# Mutating a minibinder against pseudouridine synthase

The target is pseudouridine synthase from *Mycoplasmopsis felis*.

Target sequence: MIRIDKYISSMTDYSRNDVKKLIKNKKIKVNNVFINKIININQTDQIFINEQLLVQKPKHIYLLMNKPNGYICANNDKINHTVFDLLDSYYLTYKGLHTVGRLDKDTEGLLIITNDGNFTHNVLSPNKHIHKTYYVII

Starting binder: MKAKIIPDGLDPDYSAMIVLPVTKDEALKYLEEGGEVEIRPYPDKNDPDKVIVEMTIVVDGVIKSTTRLHPLKNLKLVN

Backbone model:
């Protein structure tokens, strides 16, 4: 459960004060009912702001990156920029992001980034026949 | 014409040009079968310092593409 003003402000450009004003002006619906005060919500609640559905943030994300050279596949580094430095701040709000496999610093290519640890474990298991990413530039 | 995107971690549009959100199934299919990416810059008639960049990814016969107006200085043409 999370307070609706905190949730909306994390998902939009609205501040928490903006959300309070929207509630006061009957611009926010939760499950087809206008709310008149701040409430707590869960992941199954449908939220509309100004009649537009606020899309729920998925628990897991999967990102396909065209990795440039010059970036390493590490979470952080004191010397080198990492592939995570190339992600929009929106994606960085997901905890547990990691690369599926690694590309060397000076290698270009397609790279998967996700926070789904089970997915990564299954793909990189020694007993699986999942092949490496292929790259073609035409 | 082909081009490489010059890395610029300070450009707010750079992430949108090199990162494509996909589904779990799409990610699996890409890892199992591979995929292709093509970057095609087109000159913008209204701004000679910018190009329209098309990034196309083909996974299991499904084409995903994005287009963005991108500063020409961040592209390196490849012959």
């Amino acid at each position: 459960m999370i307070r609706i003003d905190k949730y909306i402000s994390s998902m939009t450009d609205y501040s928490r004060n903006d959300v309070k004003k929207l509630i006061k002006n009957k611009k926010i619906k939760v499950n087809n009912v206008f709310i008149n005060k701040i409430i707590n919500i869960n992941q199954t609640d449908q939220i509309f702001i100004n009649e537009q559905l606020l899309v729920q943030k998925p628990k897991h994300i999967y990102l396909l990156m065209n990795k440039p050279n010059g970036y390493i596949c590490a979470n952080n580094d004191k010397i080198n920029h990492t592939v995570f430095d190339l992600l929009d701040s929106y994606y960085l709000t997901y905890k547990g992001l990691h690369t599926v496999g690694r590309l060397d610093k000076d290698t270009e290519g397609l790279l998967i980034i996700t926070n789904d640890g089970n997915f990564t474990h299954n793909v990189l298991s020694p007993n699986k026949h999942i092949h490496k990413t292929y790259y073609v530039i035409i | 014409m082909k081009a490489k995107i010059i890395p610029d971690g300070l450009d707010p549009d750079y992430s949108a040009m090199i990162v494509l959100p996909v589904t779990k199934d799409e990610a699996l299919k890409y890892l199992e079968e591979g995929g292709e990416v093509e970057i095609r810059p087109y000159p913008d008639k209204n701004d000679p310092d910018k190009v329209i960049v098309e990034m196309t990814i083909v996974v299991d016969g499904v084409i995903k593409s994005t287009t963005r107006l991108h500063p020409l200085k961040n592209l390196k043409l490849v012959n």

Every structure and effect on binding here is computed, not measured.

## Design 1

Suppose K24R and G35N are introduced into the starting binder. What happens to binding?

Prediction: It probably weakens. Binder K24, on helix 1, lies against target Y62 and F119 and forms a salt bridge with D116, while loop residue G35 grazes target L110. The variant cannot be placed reliably, and either mutation could be responsible.

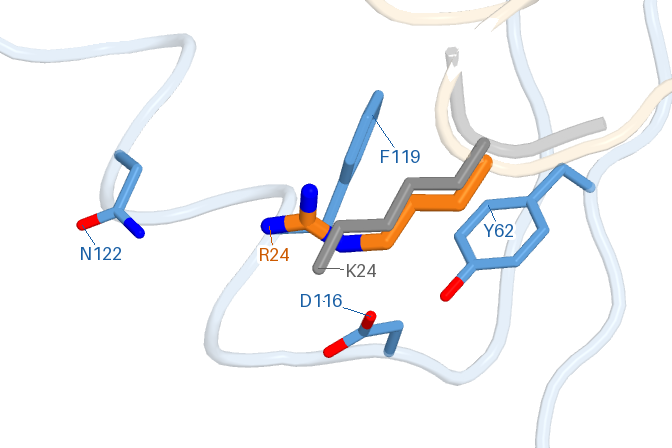
K24R near target Y62, D116 and F119, with the old side chain gray, the new one orange and target residues blue. The close-ups each come from a single predicted structure, whose polar contacts are dashed; the text goes by what most predictions agree on, which may be fewer bonds.

## Design 2

Would I5L with V22I bind any differently from the starting design?

Prediction: Yes, more strongly. Binder loop position 22 keeps its backbone hydrogen bond and packing with target Y62, and the larger isoleucine also reaches L64. Position 5 makes no lasting contact, and binder P7 loses target Y71. The added hydrophobic packing may explain the gain, though neither mutation is tested alone. Both carry forward as the current lead.

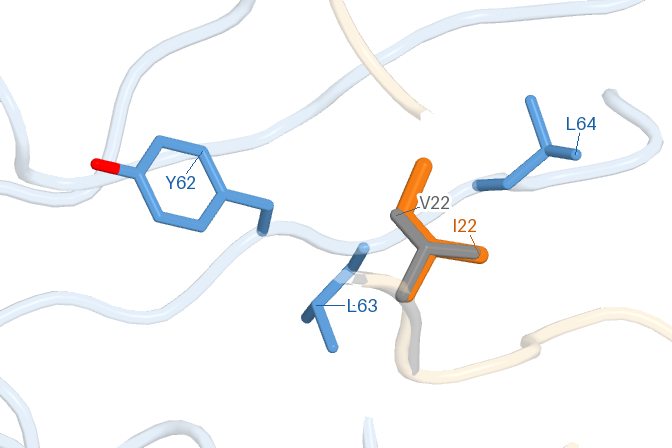
V22I beside target Y62, L63 and L64.

## Design 3

Does I57A leave binding better or worse than in the current lead?

Prediction: Worse. Binder I57, on strand 3, rests against target L64, which alanine hardly reaches. Shortening it probably loosens this hydrophobic packing.

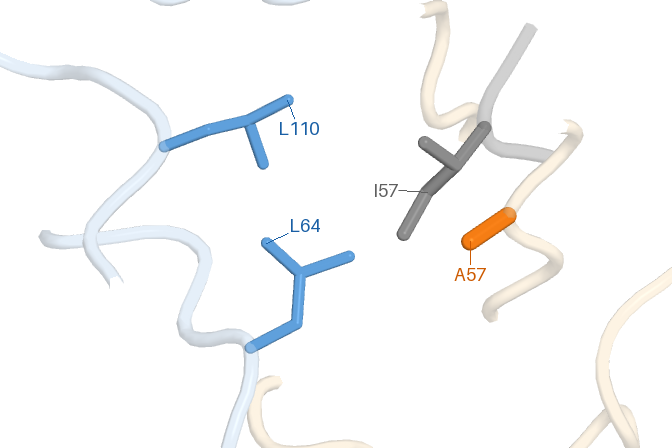
I57A beside target L64 and L110.

## Design 4

Would the binder bind better or worse after S15L and I18V?

Prediction: Far worse, apparently. Binder loop residue S15 hydrogen-bonds to the backbone of target L86. Binder I18, on strand 1, pairs its backbone with target N66 and touches L86. Losing the serine hydroxyl or shortening I18 could hurt, but there is no dependable pose to check.

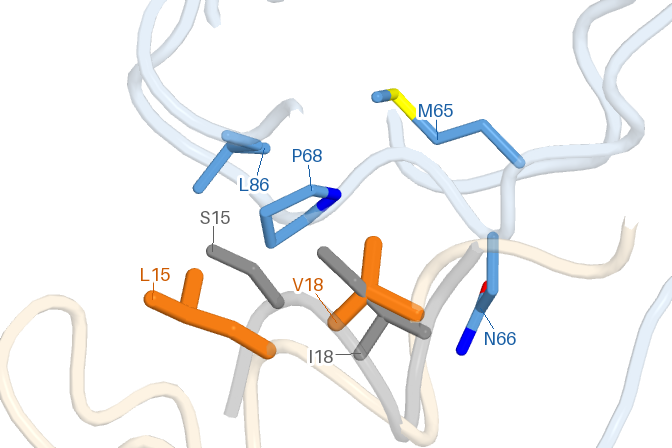
I18V and S15L near target N66, P68 and L86.

## Design 5

Does E32V make this binder stickier to the target?

Prediction: No, about equally sticky. Binder E32, on helix 1, only brushes target H131, and valine brushes both I130 and H131. Such glancing contacts probably contribute little, and the mutation is dropped.

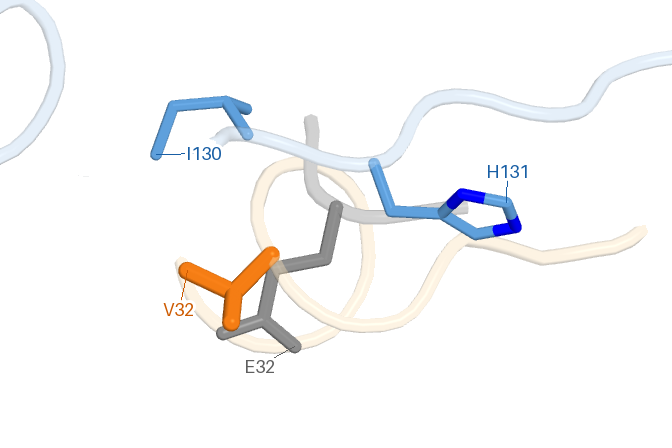
E32V beside target I130 and H131.

## Design 6

A colleague expects V19R with K24R to bind more poorly than the current lead. Is that so?

Prediction: Yes, far more poorly. Binder V19, on strand 1, nestles among target L63, M65 and L87. A long, charged arginine probably suits that greasy patch badly, although K24R may also disturb the salt bridge to target D116. No trustworthy pose emerges.

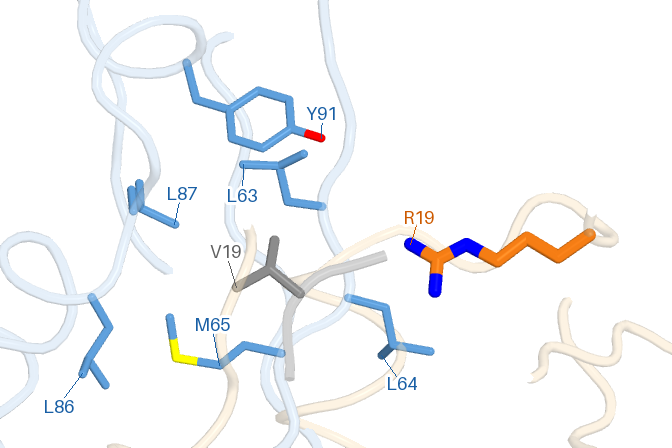
V19R, laid onto the earlier pose, near target L63, M65 and L87.

## Design 7

Suppose the binder receives P7F and S15L. What happens to binding?

Prediction: It likely weakens. Both are loop positions. Binder P7 touches target P68, and phenylalanine adds Y71 and L86. Binder L15 packs against target L86 but loses serine's hydrogen bond to it. The added packing may not make up for that bond or for proline's rigidity.

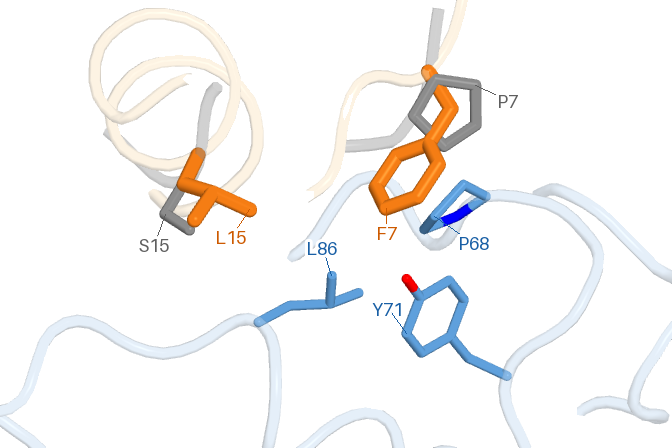
P7F and S15L near target P68, Y71 and L86.

## Design 8

Would I22N bind any differently from the current lead?

Prediction: Yes, far more weakly. Binder I22 covers target Y62 and L64, whereas the variant finds no convincing placement. Asparagine could still make the backbone hydrogen bond, so the likely problem is a polar side chain on a hydrophobic surface.

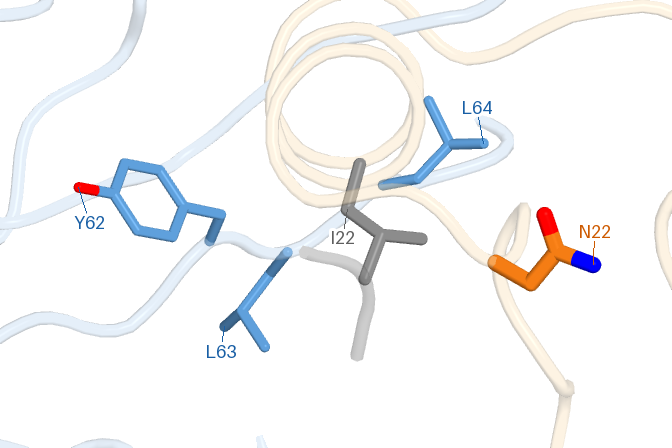
I22N, laid onto the earlier pose, beside target Y62, L63 and L64.

## Design 9

Do L28A and Y30L leave binding better or worse?

Prediction: Better. On binder helix 1, A28 meets target F119 as leucine does. Binder Y30 leans on target L64 and I112, while its replacement merely skims L64. These contacts do not explain the gain. Both mutations join the current lead.

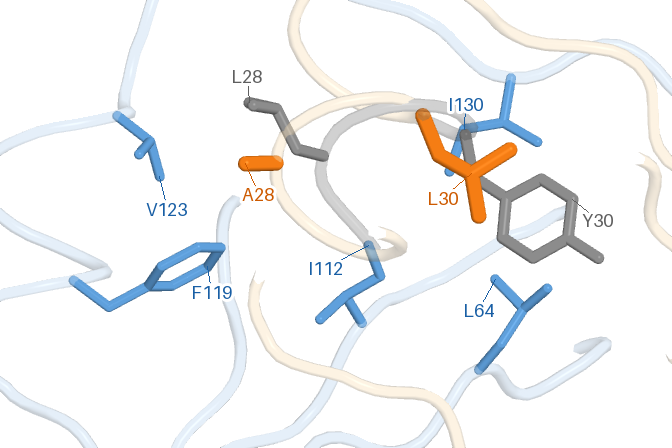
Y30L and L28A near target L64, I112 and F119.

## Design 10

Would binding be better or worse after M17N and E32N?

Prediction: Worse, it seems. Binder loop position 17 stays against target P68 and L86 and adds a hydrogen bond to the L86 backbone. Binder N32 hydrogen-bonds to target K128, which E32 only grazes. Despite further gains elsewhere, binder A16 and M55 both lose target N66, which may outweigh the new bonds.

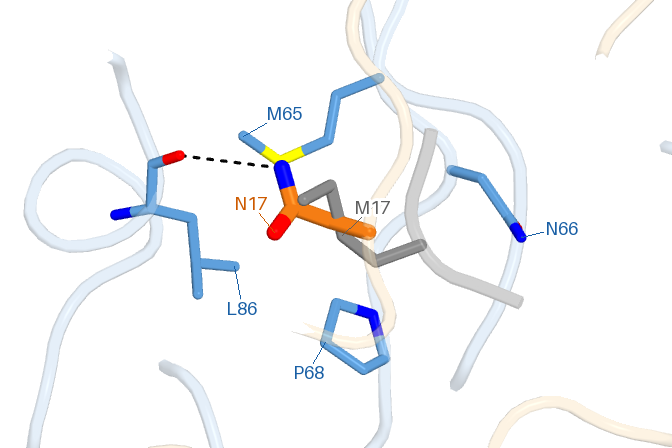
M17N near target N66, P68 and L86.

## Design 11

Does G34E make the binder stickier?

Prediction: Yes, stickier. Neither glycine nor glutamate at this binder loop position holds a target contact, so the cause is unclear. Replacing flexible glycine might steady the loop. G34E joins the current lead.

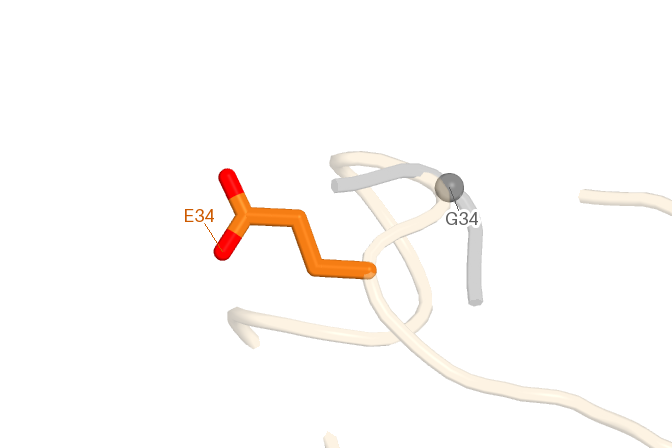
G34E, with the old binder laid onto the new pose and no target residue close enough to draw.

## Design 12

Is it true, as a colleague suspects, that E32N with L69P binds more poorly than the current lead?

Prediction: No, binding is comparable. Binder position 32 goes from no lasting contact to a hydrogen bond with target K128, while position 69, on strand 4, stays out of the interface. The pose shifts, adding packing against target I130, K132 and Y134 without evident benefit. Neither mutation is kept.

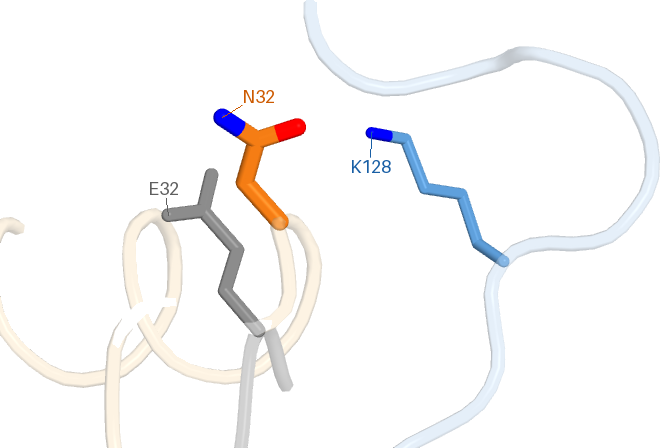
E32N beside target K128.

## Design 13

Suppose D13F is introduced. What happens to binding?

Prediction: Probably little changes. Binder loop residue D13 skims target E108, and phenylalanine finds no steady partner, so its ring seems to add nothing. Binder M55 also loses target N66. The current lead stands.

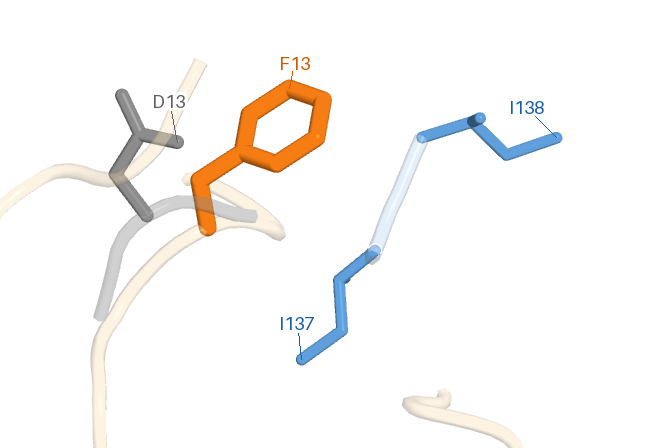
D13F with target I137 and I138.

## Design 14

Would K76R bind any differently from the current lead?

Prediction: Essentially no differently. Binder loop residue K76 just reaches target N69. Arginine keeps the charge but loses that apparently dispensable contact as the pose shifts. It is not carried forward.

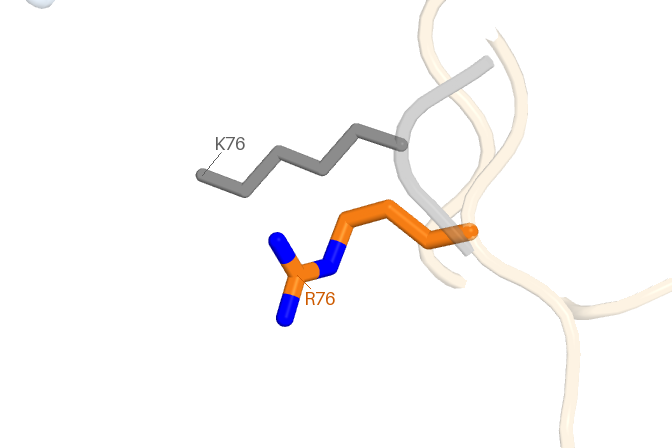
K76R, with the old binder laid onto the new pose and no target residue near enough to show.

## Design 15

Does K24V leave binding better or worse?

Prediction: Far worse. Lysine's long hydrocarbon stem can lie against target Y62 and F119 while its charged tip pairs with D116. Short, uncharged valine probably cannot fill this double role, though the variant has no reliable pose.

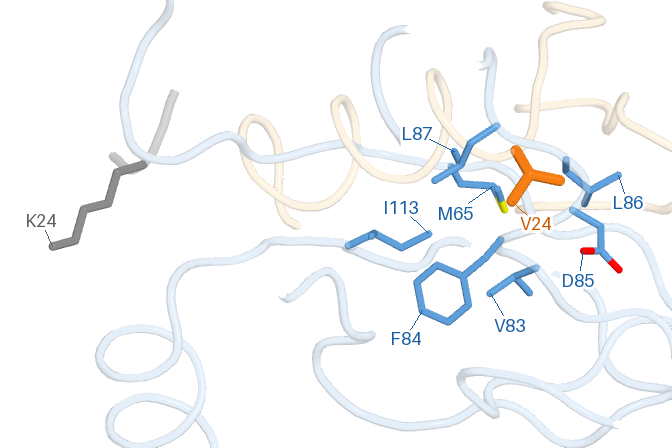
K24V, laid onto the earlier pose, with target M65, F84, L86 and I113.

## Design 16

Would the binder bind better or worse after I18L and M55A?

Prediction: Much worse. Binder L18 retains the backbone bond to target N66 and gains P68 and L86. On strand 3, binder A55 loses methionine's packing against target L64 and N66. The pose shifts, and binder A16 and M17 lose their contacts. Removing M55 may undermine the interface, but I18L could share the blame.

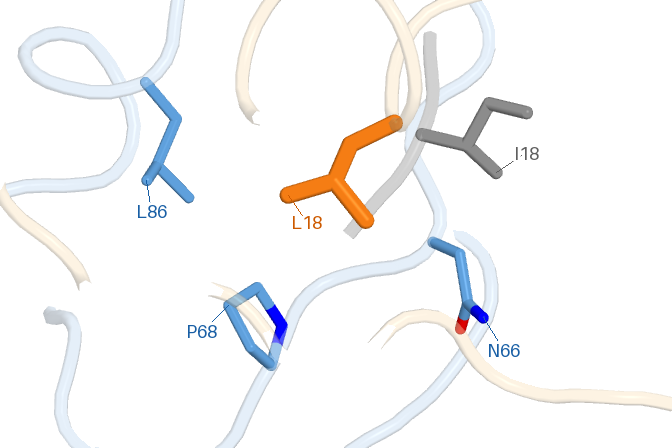
I18L beside target N66, P68 and L86.

## The best design

Design 11, carrying I5L, V22I, L28A, Y30L and G34E, is predicted to bind far better than the start.

Final binder: MKAKLIPDGLDPDYSAMIVLPITKDEAAKLLEEEGEVEIRPYPDKNDPDKVIVEMTIVVDGVIKSTTRLHPLKNLKLVN

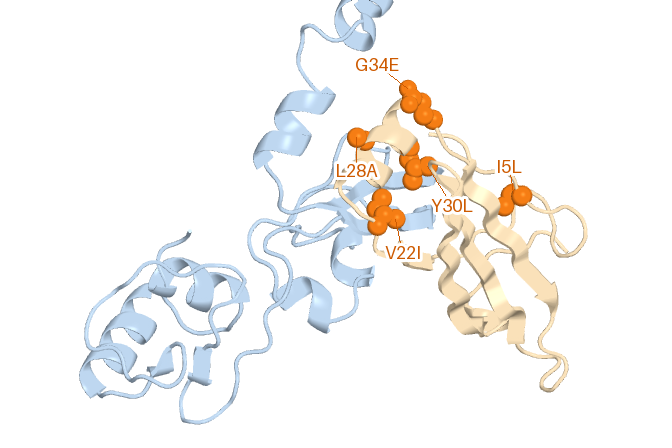
The final complex, with the target pale blue, the binder pale orange and mutated side chains as orange spheres.

## What this target wants

The predictions favor backbone pairing of binder I18, L20 and I22 with target N66, L64 and Y62. Around it they favor hydrophobic side chains: binder V19 against target L63, M65 and L87, and binder I22, M55 and I57 near target L64. Binder A16 and M17 extend the interface over target N66, P68 and L86.

On helix 1, they favor lysine at 24, spanning target Y62, F119 and D116. Binder A27, A28 and L31 cover target F119, and positions 28 and 30 accept smaller side chains than they start with.

The predictions argue against asparagine at 22, valine at 24 and alanine at 57. Less certainly, because these mutations come in pairs, they discourage arginine at 19 or 24, leucine at 15 and alanine at 55. Extra contacts alone do not ensure better predicted binding, especially when existing ones are lost.